Side-chain changes in a minibinder against a DUF4268 protein

The target is a DUF4268 domain-containing protein from Phyllobacteriaceae: MTYNDLKTEVIKRFWLHMFGRHKGEMLHGKAQPVGARWHAMPELGLAISITTGIDFVRVFVRTTDGGKASKLRERLTHWQDELVPALGAPLKSPGESDRFFSIRLDLDMNDEGNWDQAADFLWETSQRYEKALGQTLGGTTA

Our starting design is a 64-residue minibinder: MKEVGEYLKGMNDTSIYLFMDDMMDQFYDQMSEDDQRFARRLRYLMKHDPPALIRTVRRVLLGE

Predicted structure:
């Protein structure tokens, strides 16, 4: 488990900034203190998470059902040769057992001058993830 | 934990799951001993009985 050292007021203001900047997708949430948001893809049993910390922003894939986490891992492993190049991230990073395809941008998030770049990274990466995951996994029935 | 209910209003079950997962991960060490015990119970339900997690959160934090 990882603490977010970014102050909750900064987190709230950053999310308001990001959702004001990128209107096309409903990353719903009012000003709230959690340093994470998501694009849920419930028919795939996964969500694309976007996160902010004090010195980075990150995108990764996670389960929406803890009881099915192993099944998600197996499915992502099966498709990783297609997904890794499409997402631009490895299936697992060292030390990250339940966050898949993690990619980050190192930025000082206390510096509001970085927020346009951070918001664009999170938006563009999450859009790329949603498209690739939907295309690769969305028609994969046995 | 009452404050959490206000952020949860209007969320569907998937959003409740994801919010609670992230909120507990971020704030656990700042919680009271009673709230930490509740969070550990919710963590157990997340892994073993996600429908029960949702029912518990709705009942306790949303008053449903």
């Amino acid at each position: 488990m990882t603490y977010n050292d970014l102050k909750t007021e900064v987190i709230k203001r950053f999310w308001l900034h990001m959702f004001g900047r990128h209107k096309g997708e409903m990353l719903h949430g009012k000003a709230q203190p959690v340093g994470a948001r998501w694009h849920a893809m419930p028919e795939l049993g996964l969500a694309i998470s976007i996160t902010t910390g004090i010195d980075f922003v990150r995108v990764f894939v996670r389960t929406t059902d803890g009881g099915k986490a192993s099944k998600l891992r197996e499915r992502l492993t099966h498709w990783q040769d297609e997904l890794v190049p499409a997402l631009g991230a490895p299936l697992k990073s060292p030390g990250e057992s339940d966050r898949f395809f993690s990619i980050r941008l190192d930025l000082d998030m206390n510096d509001e001058g970085n927020w346009d770049q951070a918001a664009d990274f999170l938006w563009e990466t999450s859009q790329r993830y949603e498209k690739a995951l939907g295309q690769t996994l969305g028609g994969t029935t046995a | 934990m009452k404050e959490v209910g206000e952020y949860l209003k209007g969320m569907n079950d998937t959003s409740i799951y994801l919010f609670m997962d992230d909120m507990m991960d971020q704030f656990y060490d700042q919680m009271s001993e009673d709230d930490q015990r509740f969070a550990r119970r919710l963590r157990y339900l997340m892994k073993h009985d996600p429908p029960a997690l949702i029912r518990t959160v709705r009942r306790v934090l949303l008053g449903e």

The site centers on a stretch of target sheet bearing W38, A47 and R62. Two target loops flank it, one presenting Q32, P33 and V34, the other running from T64 to G67, and the target's N terminus lies nearby. The binder lays its second helix across this surface.

All structures and outcomes here are computed rather than measured, so read every effect on binding as a prediction. We compare each candidate with the baseline, the best design so far, and mutations always refer to the binder.

1. We begin with L18K, which is predicted to impair binding severely. In the baseline, this helix 2 leucine nestles among the target's W38, A47, R62 and T64. With lysine, the binder has no reliable placement, probably because burying a charge beside the target's arginine is costly.

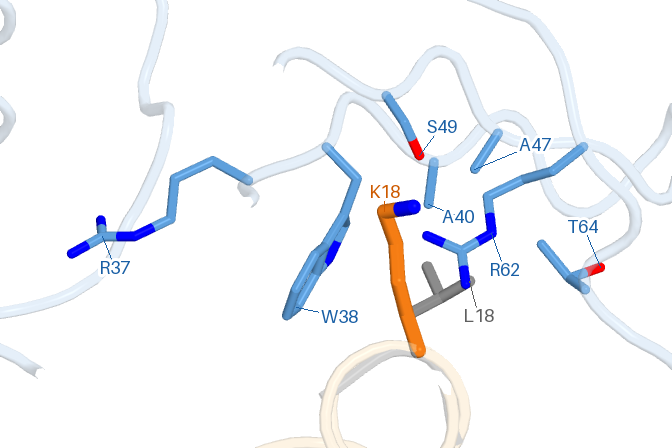
L18K overlaid on the baseline pose, with the old side chain gray, the new one orange and target residues, including W38, A47, R62 and T64, blue. Only one of the repeated predictions is pictured each time, with dashes for its possible hydrogen bonds; the discussion ignores those that don't recur across predictions.

2. F27V is expected to hurt. The phenylalanine, further along helix 2, rests against target P33, a familiar pairing of an aromatic face with a proline ring. Valine may be too short to replace it, although the modeled complex is too uncertain to confirm that.

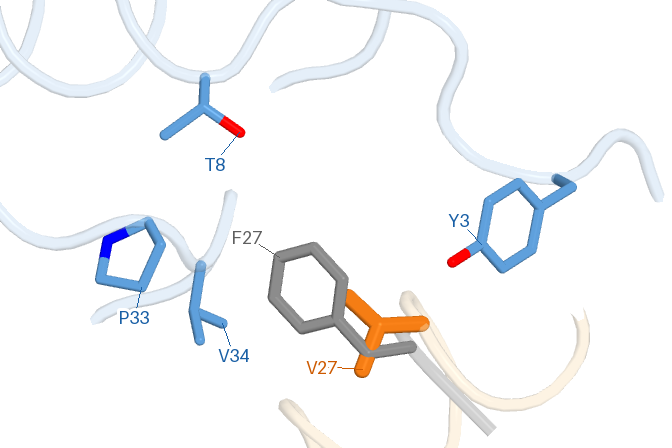
F27V beside target Y3, T8, P33 and V34.

3. With L18W, we expect binding to be badly hurt. Leucine's contacts around target W38 and A47 give way to an arrangement we cannot trust. Tryptophan is hydrophobic too, so the likely difficulty is fitting its large rings into that space.

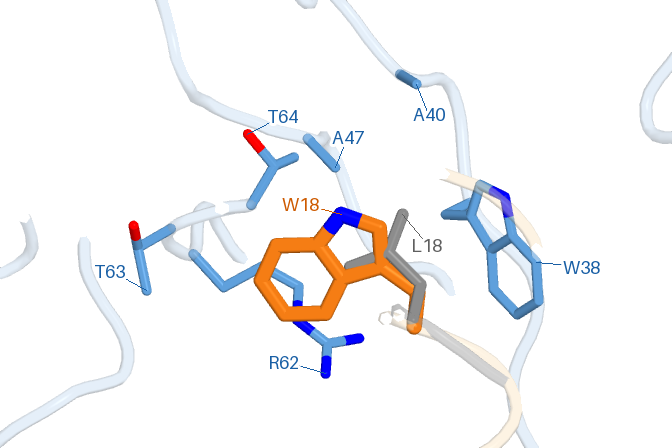
L18W superimposed on the baseline pose, among target W38, A47, R62 and T64.

4. Y17G is predicted to impair binding greatly. From helix 2, the tyrosine lies against target T64 and D65 and hydrogen bonds to the backbone of G66. Glycine has no side chain to do either job and may also loosen the helix. No dependable complex emerges.

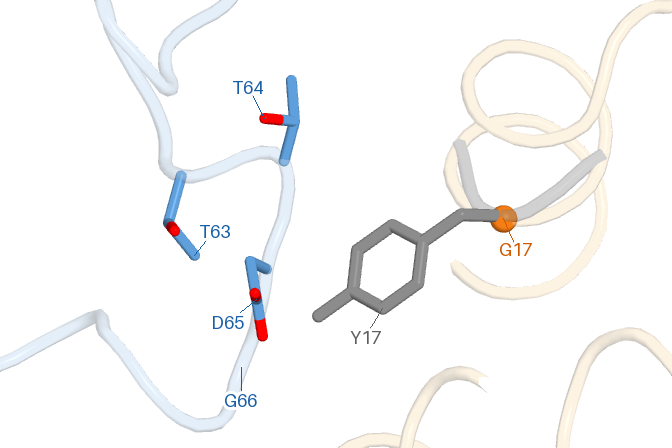
Y17G placed on the baseline pose, next to target T63 through G66.

5. Next is M23I, a mutation expected to hurt. The methionine in helix 2 touches target V34, while the isoleucine version cannot be positioned with confidence. Branching close to the backbone may suit this contact, or the helix itself, less well.

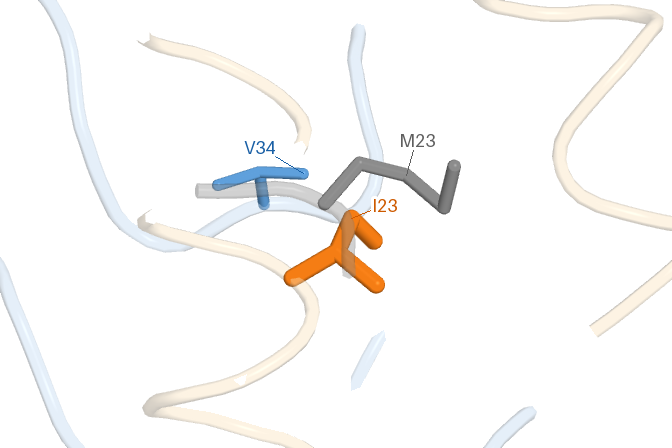
M23I with target V34.

6. D25G leaves predicted binding about the same. The helix 2 aspartate contacts target M1 and forms a salt bridge with target R99. Glycine gives up both, while binder F19 picks up target Q32. The salt bridge appears dispensable, perhaps because water competes for those charges, and the baseline stands.

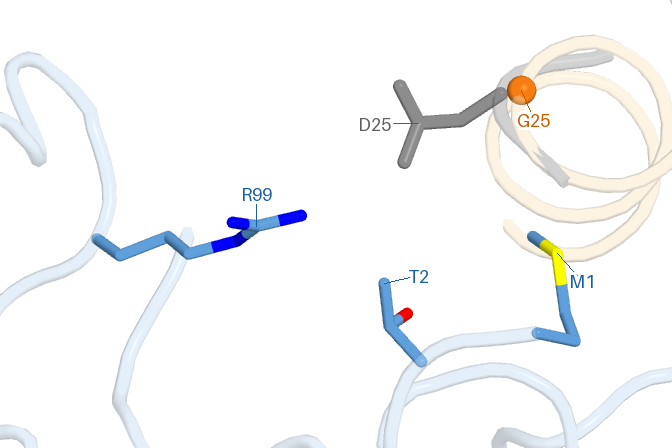
D25G near target M1, T2 and R99.

7. In helix 1, Y7D is predicted to impair binding. The tyrosine covers target Q32 and P33, and with aspartate the binding mode becomes uncertain. A short, charged group is plausibly a poor substitute for a broad ring against this loop.

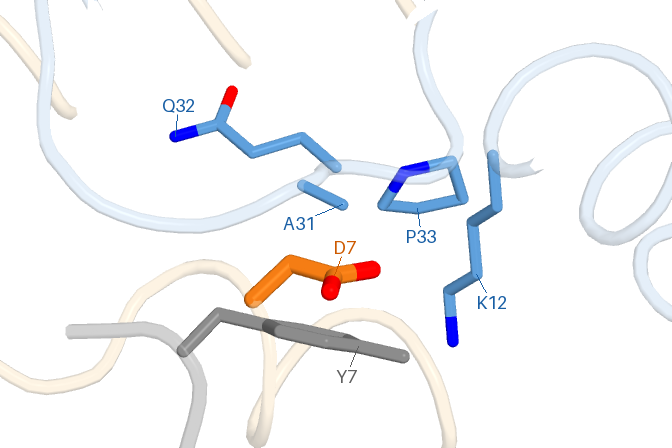
Y7D alongside target K12, A31, Q32 and P33.

8. F19Q is expected to hurt a great deal. This helix 2 phenylalanine sits against target V34 and W38, both largely nonpolar. The glutamine candidate yields no convincing complex, and we can infer that the patch poorly compensates an amide for leaving water.

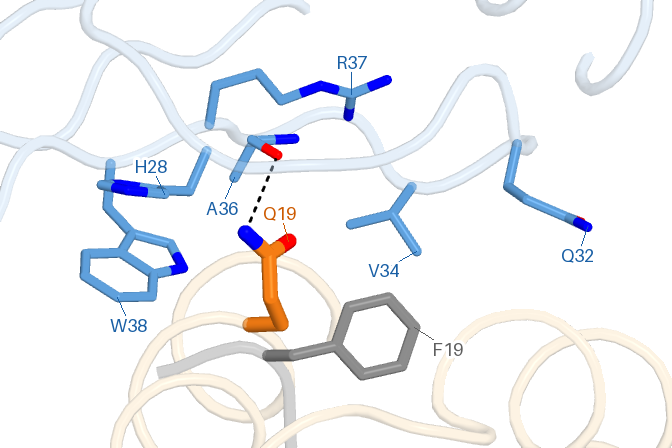
F19Q with target residues including Q32, V34 and W38.

9. For Y7R, the prediction is sharply impaired binding. Where tyrosine meets target Q32 and P33, we have no trustworthy contacts for arginine. Both charges fare poorly here, which suggests that the ring's packing matters. Repulsion from nearby target K12 could add to arginine's cost.

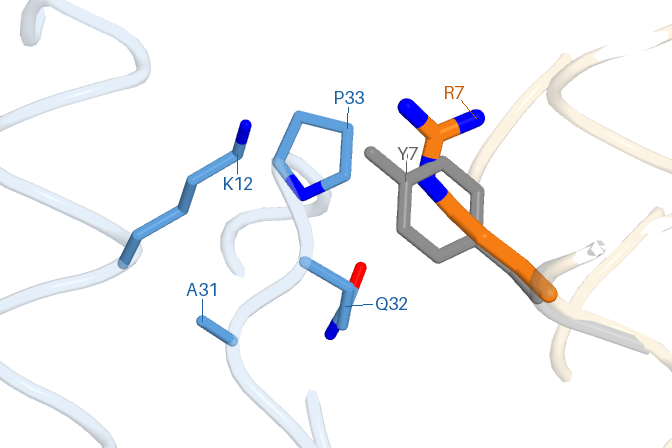
Y7R overlaid on the baseline pose, near target K12, Q32 and P33.

10. D22G is predicted to impair binding heavily. The aspartate in helix 2 touches target A36 and pairs with the charge of target R62, whereas the glycine candidate has no settled position. Losing the salt bridge is a likely cause, though we cannot separate that from glycine's tendency to weaken helices.

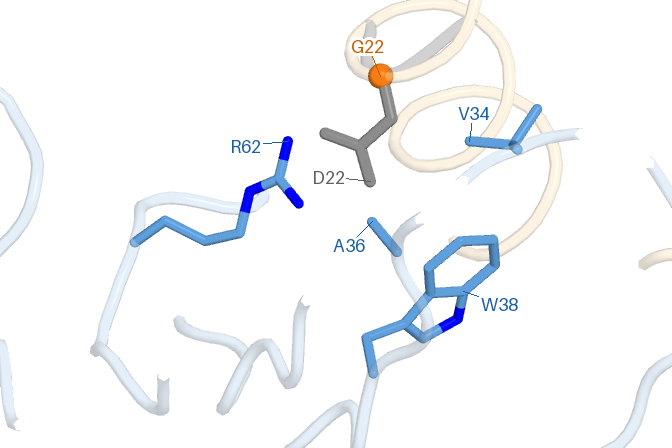
D22G superimposed on the baseline pose, with target V34, A36, W38 and R62.

11. M23Y is predicted to improve binding. Tyrosine keeps methionine's contact with target V34, and binder F19 gains target Q32. That extra contact also appears with D25G, to no benefit, so a likelier explanation is that the flat ring covers the valine better than methionine or isoleucine does. We carry M23Y forward.

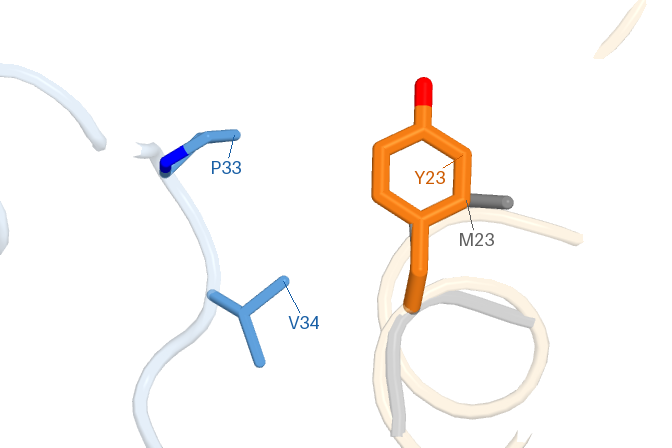
M23Y beside target P33 and V34.

12. R43K, in helix 3, is expected to help. Neither arginine nor lysine makes a lasting contact with the target. A hydrogen bond does appear between the backbones of binder M46 and target G66, so the effect may be indirect, but the contacts do not tell us how. R43K joins M23Y in the baseline.

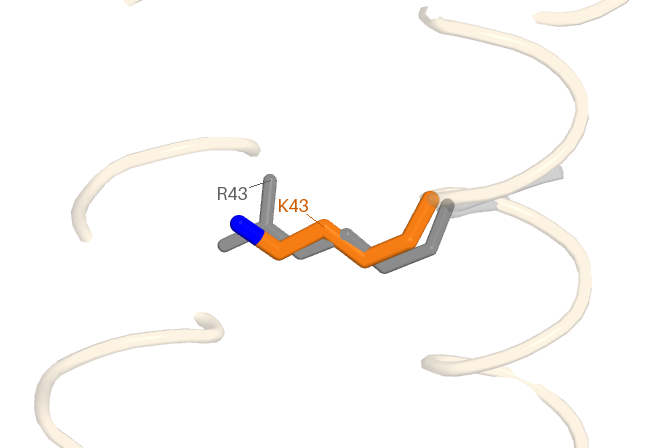
R43K, with no target residue close enough to draw.

13. With P50L, binding is predicted to improve. The helix 4 proline only grazes target D65 and G67, while leucine settles against D65, and binder M46 adds a backbone hydrogen bond to target G67. Leucine's longer reach, or relief from proline's backbone constraint, may seat this region better. The baseline becomes M23Y/R43K/P50L.

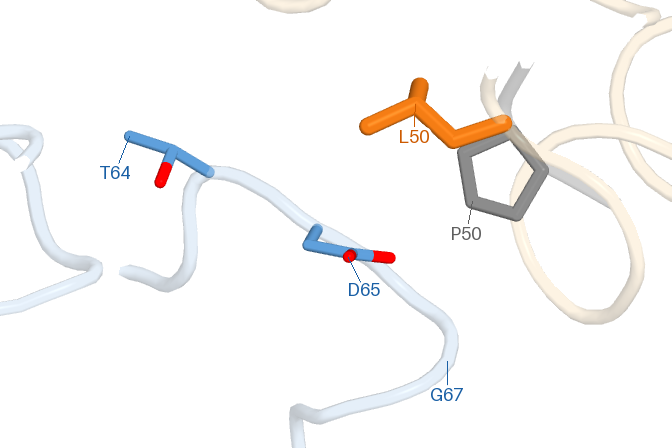
P50L next to target T64, D65 and G67.

14. L18F is expected to hurt severely. Leucine fits among target W38, A47, R62 and T64, but phenylalanine leaves the binder without a credible placement. Taken with lysine and tryptophan, this suggests a pocket that selects for modest size as well as nonpolar character.

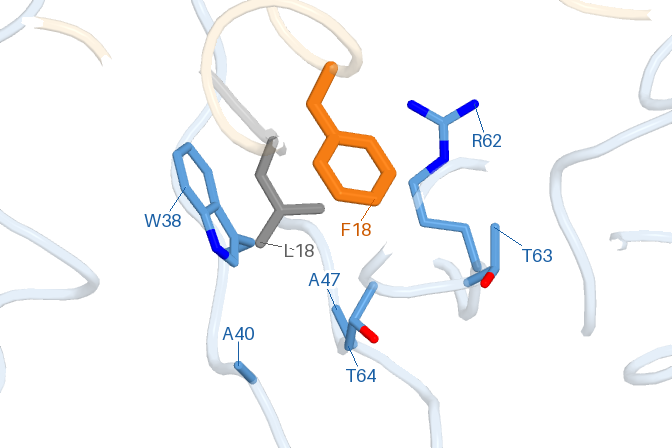
L18F among target residues including W38, A47, R62 and T64.

15. Y17W brings a large predicted impairment of binding. Tryptophan touches target R62, T63, T64, G66 and G67, but lacks tyrosine's contact with D65 and its hydrogen bond to G66. Binder L18 also loses target A47 and T64, and binder M46 loses its bond to target G66. The bigger ring seems to make its contacts at its neighbors' expense.

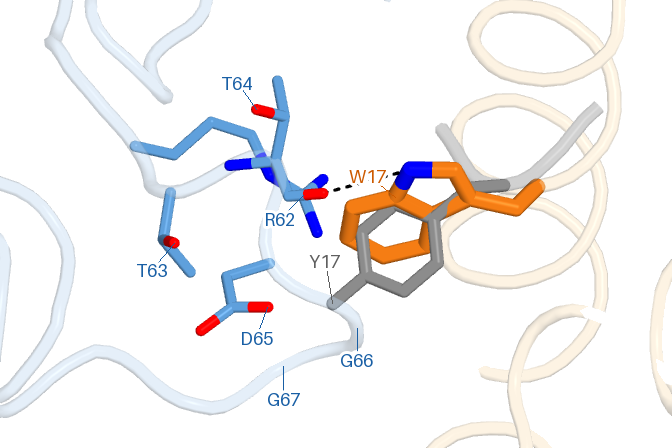
Y17W against target R62 through G67.

16. D29E is expected to make little difference. The helix 2 aspartate just brushes target M1, and glutamate holds no steady contact, while binder D25 regains its contact with M1. This position looks peripheral, and we keep the baseline.

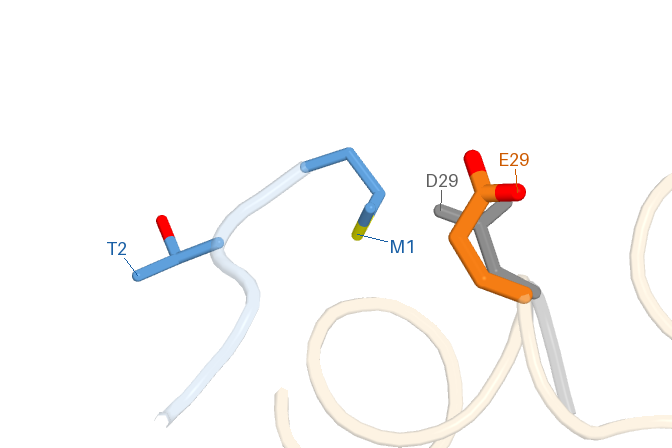
D29E near target M1 and T2.

17. After F19L, predicted binding is essentially unchanged. Leucine retains target V34 and W38 but lets go of Q32, and binder D25 again touches target M1. Set beside the glutamine result, this implies that nonpolar packing matters more here than aromaticity. The baseline keeps phenylalanine.

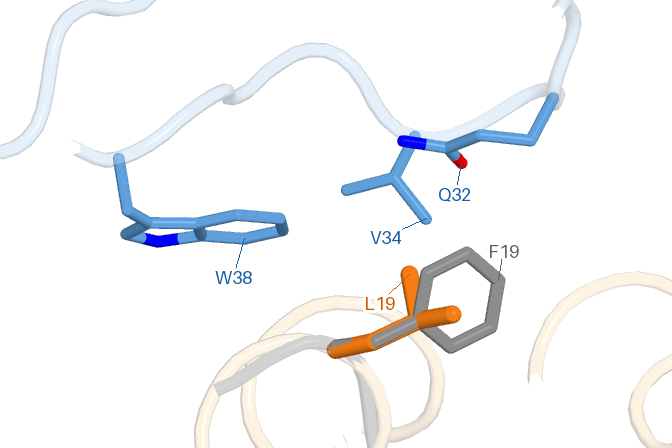
F19L with target Q32, V34 and W38.

18. M46S, in helix 3, is expected neither to help nor to hurt. Methionine's backbone hydrogen bonds to target G66 and G67, and serine's keeps only the bond to G66. Binder Y17 gains a hydrogen bond to target R62, while binder L18 loses target T64. A contact made through the backbone plausibly tolerates a different side chain, and the G67 bond seems nonessential. We do not carry this mutation forward.

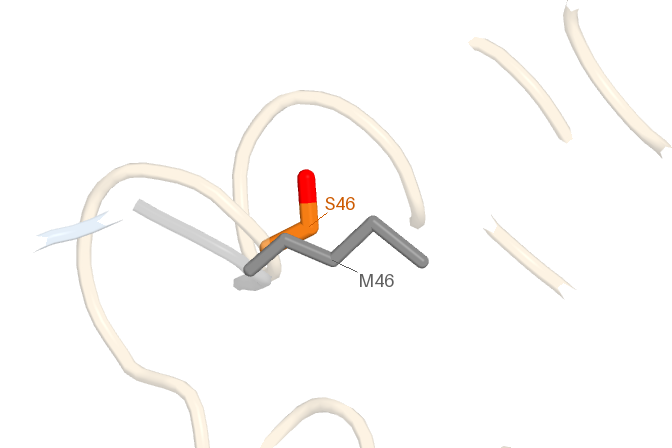
M46S, with no target residue near enough to show.

The best design overall is M23Y/R43K/P50L. Its interface is confidently modeled, and it is predicted to bind far better than the start.

Its sequence is: MKEVGEYLKGMNDTSIYLFMDDYMDQFYDQMSEDDQRFARRLKYLMKHDLPALIRTVRRVLLGE

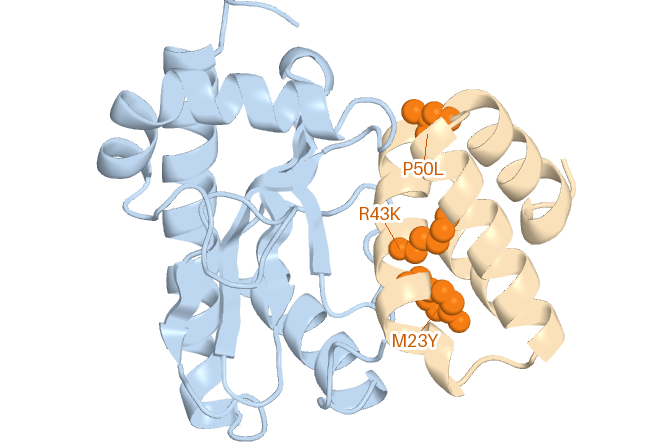
The whole final complex, with the target pale blue, the binder pale orange and the M23Y/R43K/P50L side chains as orange spheres.

So what does this target want from a binder? The predictions favor a nonpolar center on helix 2, with leucine at 18 against target W38 and A47, and phenylalanine or leucine at 19 against target V34 and W38. They favor tyrosine at 17, hydrogen bonding to target G66, and aspartate at 22, which in the final model pairs with target R62 and hydrogen bonds to target W38. Along the target loop from Q32 to V34, they prefer aromatic rings, supplied by binder Y7, Y23 and F27.

Elsewhere in the binder, leucine at 50 is favored against target D65, as is lysine at 43, for less clear reasons. Binder T14, D21, Q26 and Y28 also contact the target, but their importance is untested. Positions 25, 29 and 46 each tolerate the one substitution tried.

The predictions argue against a charge at binder position 7, lysine or an aromatic ring at 18, a polar group at 19, glycine at 17 or 22, tryptophan at 17, and beta-branched side chains at 23 or 27. In these models, a side chain that fits its place counts for more than one that simply touches more of the target.